The target is a carrier domain-containing protein from Nitrospira sp., possibly a single domain of it: MVNNAIEERVREIILERVPKSRKEGLGSTDQLLSGGLLDSLGILDVVTILEQTFDLTVDDEELVPENFESIESISAFIHKKRGAAESGPSKDV

The starting binder is a nanobody: QVQLVESGGGLAKPGGSLRLSCVATGTTFRYLTLGWYRQAPGKDRELVAEITRKGSTNYADSVKGRFTISRDDAKNAVYLQMSDLKSEDTAVYYCNISASLGGAPYAARTDYWGQGTRVTVSS

The predicted pose of the binder on its target:
């Protein structure tokens, strides 16, 4: 139910930042950094927007390409961050 | 569009002080490494100081103890406090921002540069 809402919001954020010529047909698995759609600055700007939009904090260890390489990866990362924060089944040591 | 605007350069006497400022538009500093470089006449551009997103600093040996880099991410600004100025500090000073993700430093690095601000130290 909510996974589509996260992906649609992420897609909106990404579409505002990729080149106009590359917006049409942008797939959820298209590689943003290695595919040349965004550079490292563009990805880090997106991270800042995601933190504000989804009220979350991205740790330094999480600032890696595999978390932010595609719309799908970003959506999964956000879902995991929000799901882990709410449920908390692995709070023990 | 990323734009970097330096200010604070000018003429100083040996032993004097100047404070360089660089303000960015079109991006935010939150996760960036910020730096000051300089290019003296007849020389290559060289690193003067840099400051990481965690606040760690690195200085050229020639300026250690005399220059201090700092950042104000809320203002999208980076500063270079220059003290005990020497004639060899005469150069055009350039603001730099660097973006990279973890585990891919130079291959994925993106740099942006300001137009430069001139510092002249003469007796």

The site is largely helical. Its nonpolar residues include L33, L41, I43, L44, V47, L63, V64 and P65, and among them lie S40 and the acidic D39, D45, E51 and D60. The nanobody, numbered sequentially along its chain, meets this surface with all three CDR loops. All structures and binding effects here are model predictions, and experiments might show otherwise. Each design is compared with the baseline, the best design up to that point.

R53H with A108W is predicted to make the nanobody bind better. In CDR2, H53 replaces the arginine's salt bridge to target D60 with a hydrogen bond. In CDR3, W108 keeps the alanine's contact with target L33 and extends to S34 and P65, while a backbone hydrogen bond to target S40 passes from binder position 108 to A99. The broad indole plausibly covers more nonpolar surface, though either substitution could contribute. Both enter the baseline.

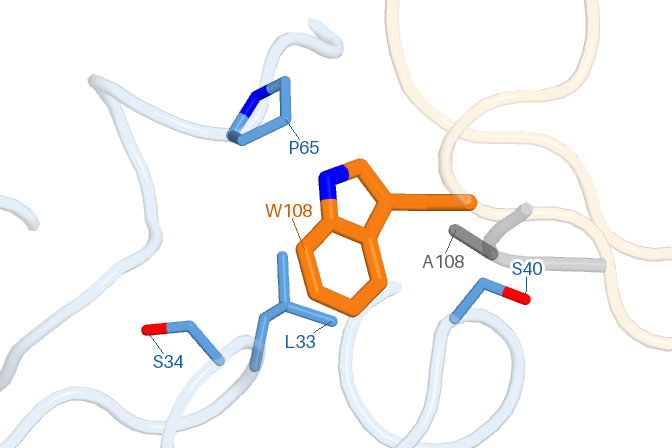
A108W beside target L33, S34, S40 and P65, with the old side chain gray, the new one orange and target residues blue. Each close-up shows one of several predicted models, with close polar atoms joined by dashes; a bond that most other predictions lack is treated as absent in the text.

With T27I and T28S in CDR1, the modelled hold on the target is looser. Isoleucine still rests against target L41 but lacks the hydroxyl with which T27 hydrogen-bonds to target D45. Position 28 is marginal before and after, so the lost bond is the likelier cause. Neither substitution is kept.

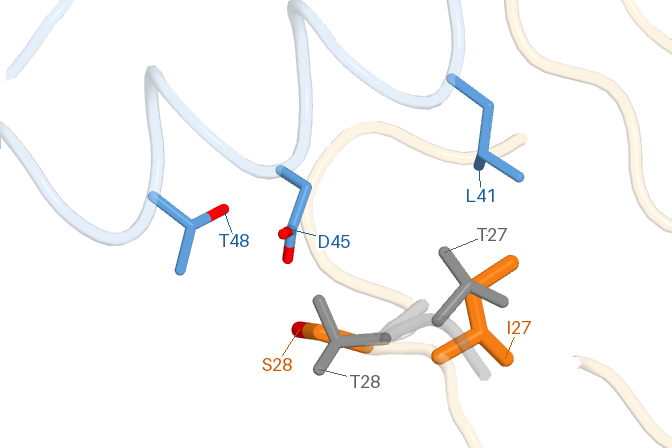
T27I and T28S with target L41, D45 and T48.

G103A and R109K, both in CDR3, neither help nor hurt predicted binding. Position 103 makes no lasting contact in either form, and lysine, like arginine, only grazes target S40. Conservative changes at the margin apparently matter little, and the baseline stands.

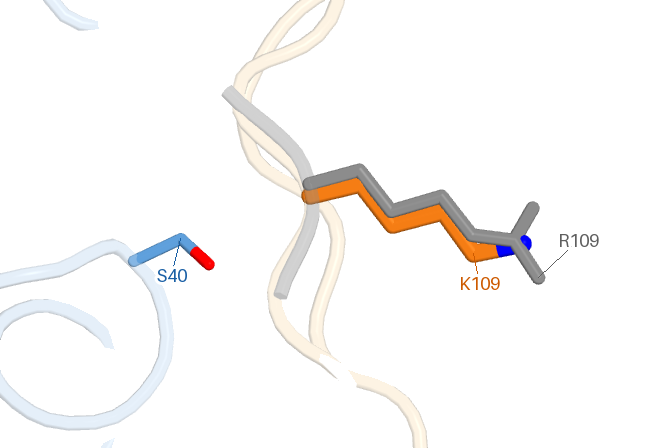
R109K near target S40.

The design carrying R30V and G102R roughly ties on predicted affinity. In CDR1, valine gives up the salt bridge to target E51 and most of the contact with T48. In CDR3, R102 keeps the backbone hydrogen bond to target L63 and adds packing against E61 and V64, while binder A99 and T110 lose their hydrogen bonds to target S40. Gains and losses may cancel, and the pair is not adopted.

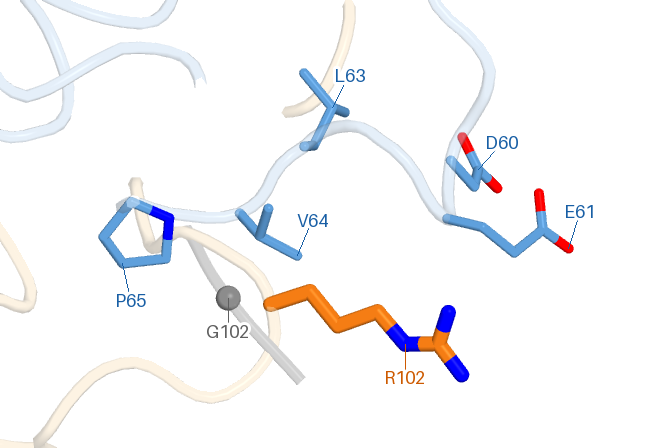
G102R among target D60, E61, L63, V64 and P65.

Y31R with L101N is expected to make the nanobody bind far worse. In the baseline, Y31 of CDR1 lies against target L44, V47 and L63 and hydrogen-bonds to E51, while L101 of CDR3 sits among target I43, L44, L63, V64 and P65. The variant cannot be placed reliably, so its contacts are unknown. Charged and polar groups probably suit this hydrophobic patch poorly, and both are discarded.

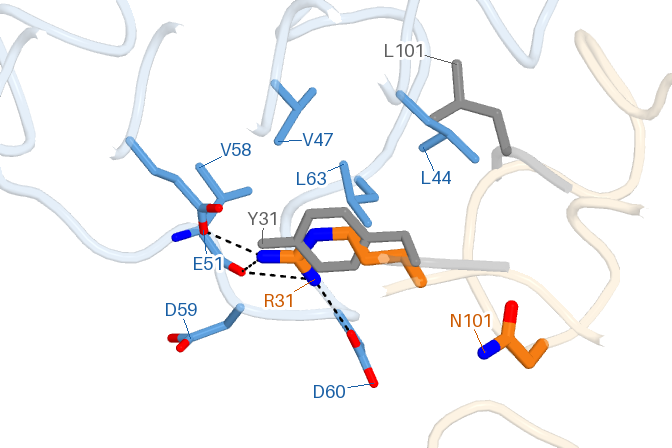
Y31R and L101N with target L44, V47, E51, V58, D59, D60 and L63.

G102D and Y112H give a looser predicted hold than the baseline, which is retained. D102 preserves the backbone bond to target L63 but brings negative charge near target D60. At the end of CDR3, the smaller H112 loses tyrosine's hydrogen bond to target D39 and most of its packing on L41. Binder A99 and T110 also release target S40. Either substitution could be responsible.

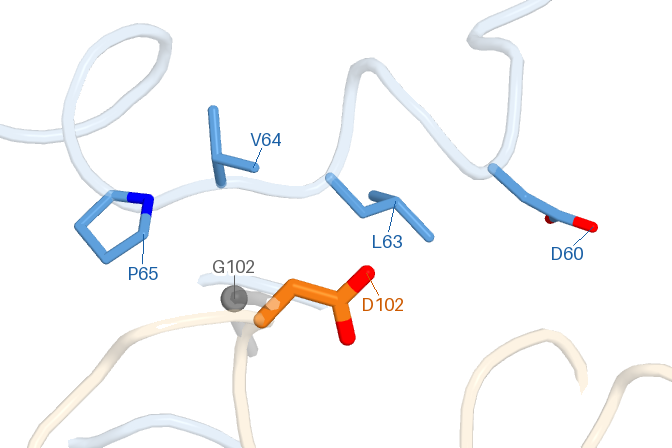
G102D near target D60, L63, V64 and P65.

T27H together with G102V hurts computed binding. H27 touches target L41 and D45, but hydrogen-bonds to the L41 backbone instead of to D45. V102 adds packing on target L63 and V64, and the bonds to target S40 are rearranged, with binder A99 losing its own. The extra packing apparently does not compensate, and the design is set aside.

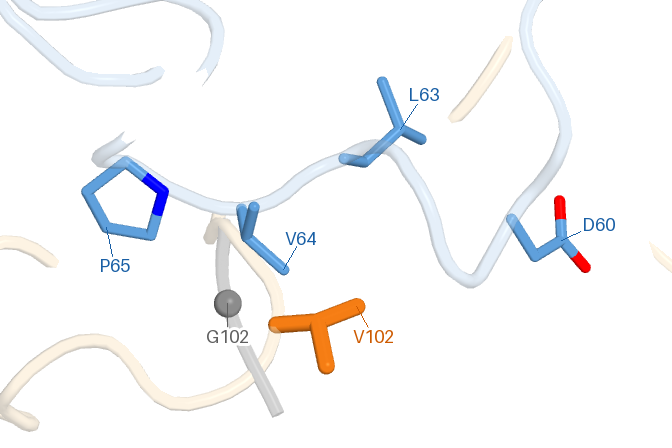
G102V beside target D60, L63, V64 and P65.

The R30D and Y31F design comes out level with the baseline in predicted affinity and does not replace it. D30 still touches target T48 but cannot form a salt bridge with E51. F31 loses the hydrogen bonds to target E51 and the V58 backbone, yet keeps its ring against L44, V47 and L63. This suggests that packing matters more here than those polar links.

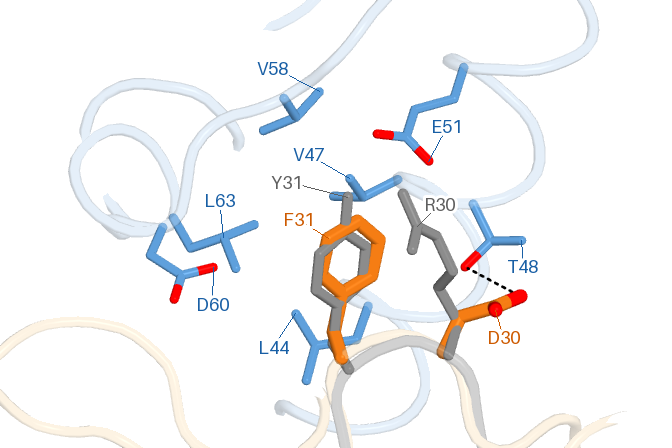
Y31F and R30D with target L44, V47, T48, E51, V58, D60 and L63.

L101W with G102T is predicted to make binding far worse, and no dependable pose emerges. Tryptophan may be too bulky for the space leucine fills between target I43, L44 and V64, and threonine restricts the backbone where glycine bonds to target L63. Neither is carried forward.

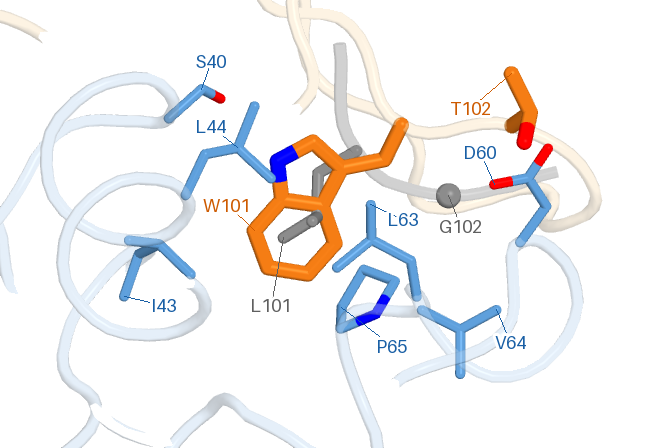
L101W and G102T with target S40, I43, L44, D60, L63, V64 and P65.

With L101V and G102D, the modelled hold is far looser than in the baseline, which stays. The binding mode is again uncertain. Since the earlier G102D design keeps a defined pose, suspicion falls on valine, which may be too short to reach the target residues that leucine touches.

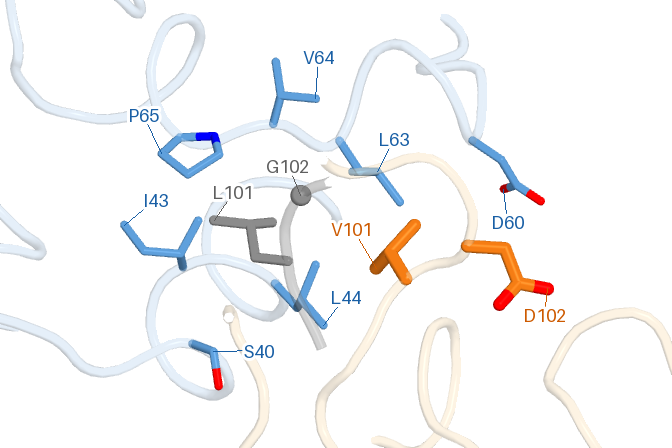
L101V and G102D, laid onto the earlier design's pose, with target S40, I43, L44, D60, L63, V64 and P65.

L101F combined with W108A hurts predicted binding. F101 keeps leucine's partners and also reaches target L33, S40 and F68, but binder G102 loses its backbone bond to target L63. A108 gives up the indole's packing on target L33, S34 and P65. The phenyl ring seems to fit, perhaps at some cost to the loop, though its effect cannot be separated from the loss of tryptophan. The baseline is unchanged.

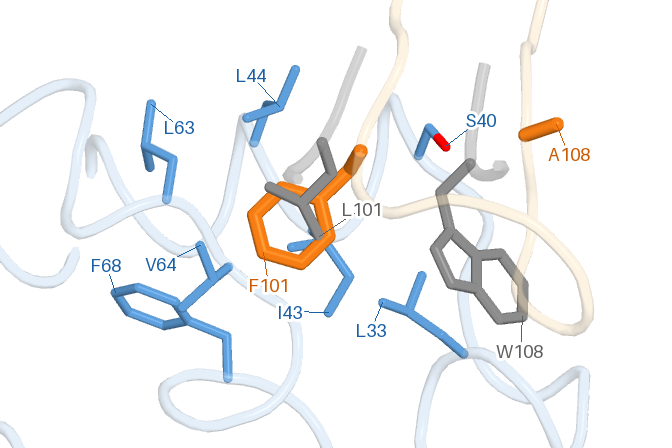
L101F and W108A with target L33, S40, I43, L44, L63, V64 and F68.

The K54N and T110F design loses heavily on predicted affinity and is dropped. Asparagine in CDR2 cannot sustain K54's salt bridge to target D60. In CDR3, phenylalanine puts a large ring without a hydroxyl where T110 hydrogen-bonds to target S40 through both side chain and backbone. With no trustworthy pose, either loss remains a possible cause.

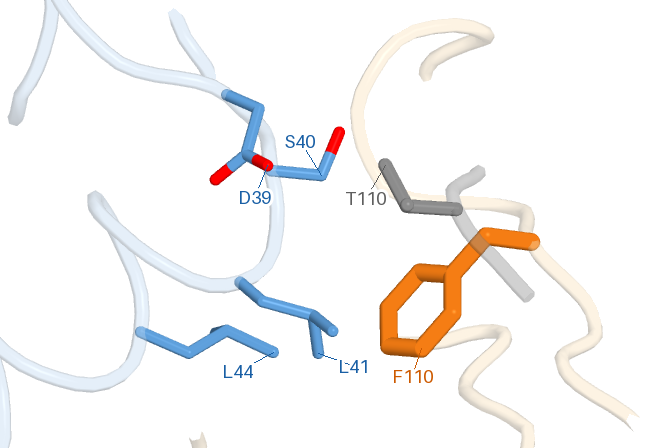
T110F near target D39, S40, L41 and L44.

Y31H with N58K is expected to make the nanobody bind better. The smaller H31 ring retains packing on target L44, V47 and L63 and the hydrogen bond to E51, though not the bond to the V58 backbone. Binder position 58, in CDR2, has no persistent contact before or after. The contacts do not explain the gain, although added positive charge might suit this acidic target. Both substitutions join the baseline.

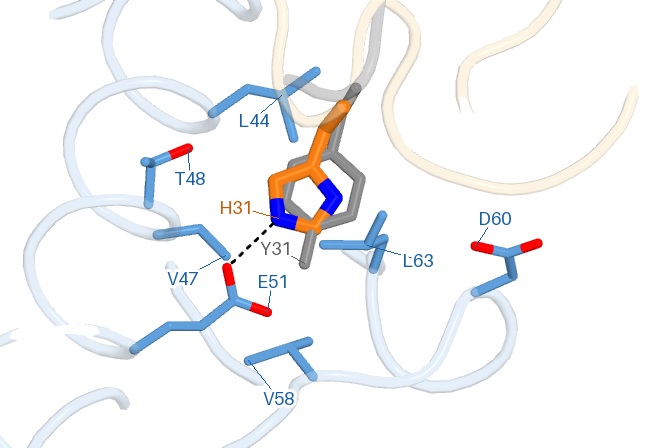
Y31H among target L44, V47, T48, E51, V58, D60 and L63.

H31Y and W108A, both reversions, loosen the predicted hold and are not kept. Y31 recovers its bond to the backbone of target V58. A108 bonds to target S40 through its backbone but no longer covers L33 and S34, and binder L101 loses contact with target V64. A second setback involving W108A suggests that the indole is useful, without isolating its effect.

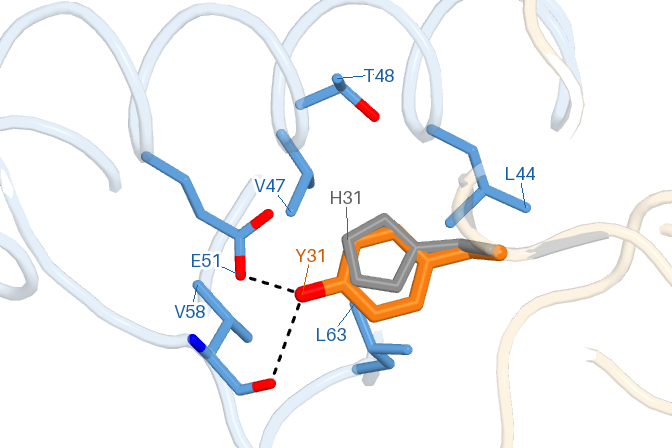
H31Y with target L44, V47, T48, E51, V58 and L63.

T28F together with S100T helps computed binding. Whereas T28 only skims target D45 and T48, F28 packs against both, reaches I49 and makes a backbone hydrogen bond to D45. Position 100 in CDR3 remains at the fringe, near target L44. The ring's coverage of more helix surface is the likelier source of the gain, and both substitutions are carried forward.

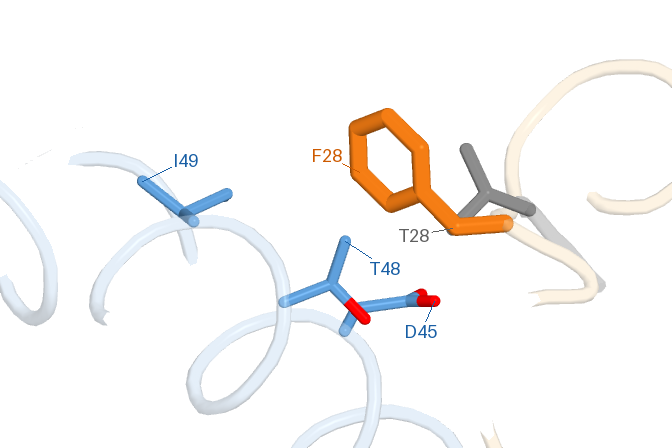
T28F against target D45, T48 and I49.

The T27R and T110L design falls far behind on predicted affinity, so the baseline holds. It removes the hydroxyls that bond to target D45 and S40, respectively, and yields no well-defined complex. Like the earlier replacements at these positions, it is consistent with a preference for small, hydrogen-bonding side chains.

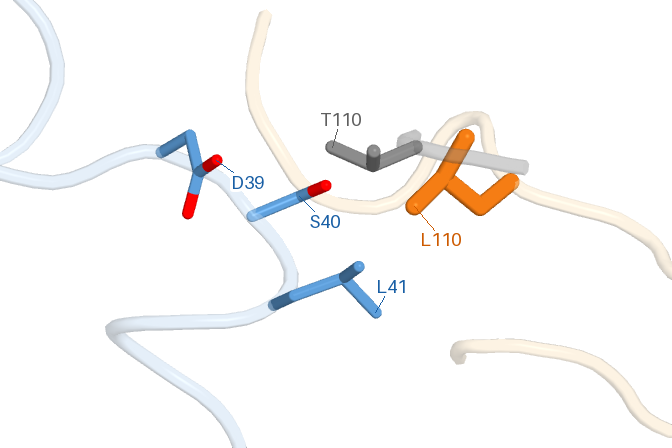
T110L near target D39, S40 and L41.

G102L with R109I is predicted to make binding worse, and the pair is rejected. L102 keeps the backbone bond to target L63 without adding packing, and I109 remains peripheral. Binder A99 and T110 lose their bonds to target S40, while W108 gains one. The same losses accompany the tie with R30V and G102R, so they are an incomplete explanation.

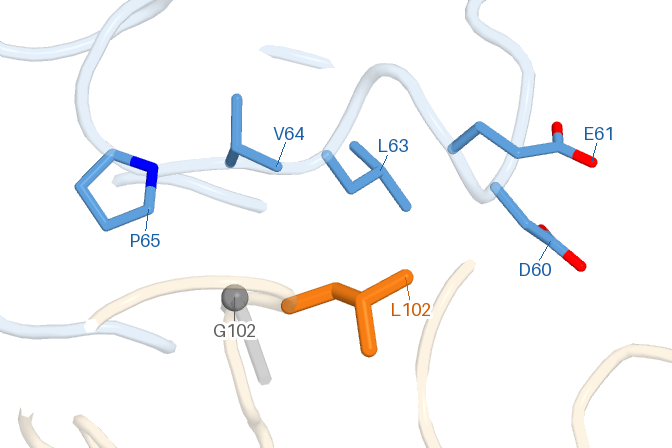
G102L beside target D60, E61, L63, V64 and P65.

With H31L and W108D, the modelled hold is looser. L31 still packs on target L44 and V47 but loses L63 and the hydrogen bond to E51. D108 touches target L33 and bonds to S40 through its backbone, but loses S34 and places a carboxylate beside a nonpolar side chain. Both positions plausibly prefer a ring, and the baseline remains.

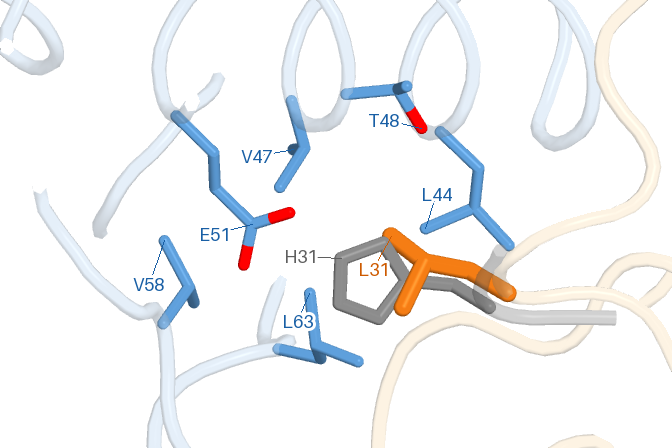
H31L with target L44, V47, T48, E51, V58 and L63.

The best design overall carries T28F, Y31H, R53H, N58K, S100T and A108W, and is predicted to bind far better than the starting nanobody, with a confidently modelled interface: QVQLVESGGGLAKPGGSLRLSCVATGTFFRHLTLGWYRQAPGKDRELVAEITHKGSTKYADSVKGRFTISRDDAKNAVYLQMSDLKSEDTAVYYCNISATLGGAPYAWRTDYWGQGTRVTVSS

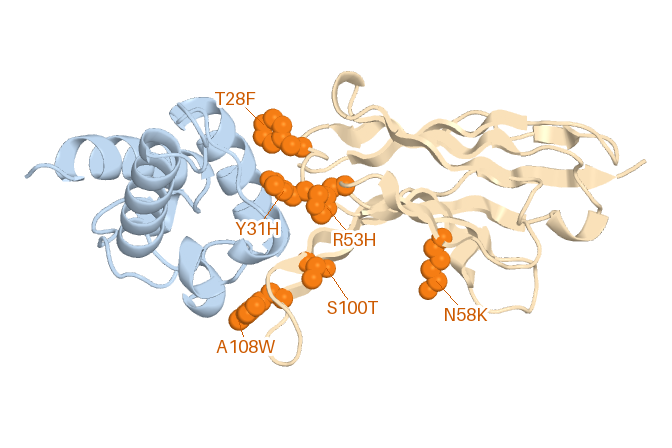
The whole final complex, with the target pale blue, the binder pale orange and side chains that differ from the start as orange spheres.

The predictions favor a binder that covers the target's hydrophobic surface with well-sized side chains, although the paired substitutions leave each individual preference an inference. At the center, they favor leucine at binder position 101, against target I43, L63, V64 and P65, and a ring at 31, against target L44, V47 and L63. On the flanks, they favor phenylalanine at 28, over target T48 and I49, and tryptophan at 108, over target L33 and S34.

Around this packing, the favored design keeps threonines at binder positions 27 and 110 for hydrogen bonds to target D45 and S40, H53 and K54 facing target D60, and Y112 against target L41. Glycine is the safest choice at 102, whose backbone bonds to target L63. Binder position 30 appears tolerant, as do 103 and 109 for conservative changes. The predictions argue against polar, shorter or much bulkier residues at 101, against enlarging either threonine, and against trading the rings at 31 and 108 for small, aliphatic or charged side chains.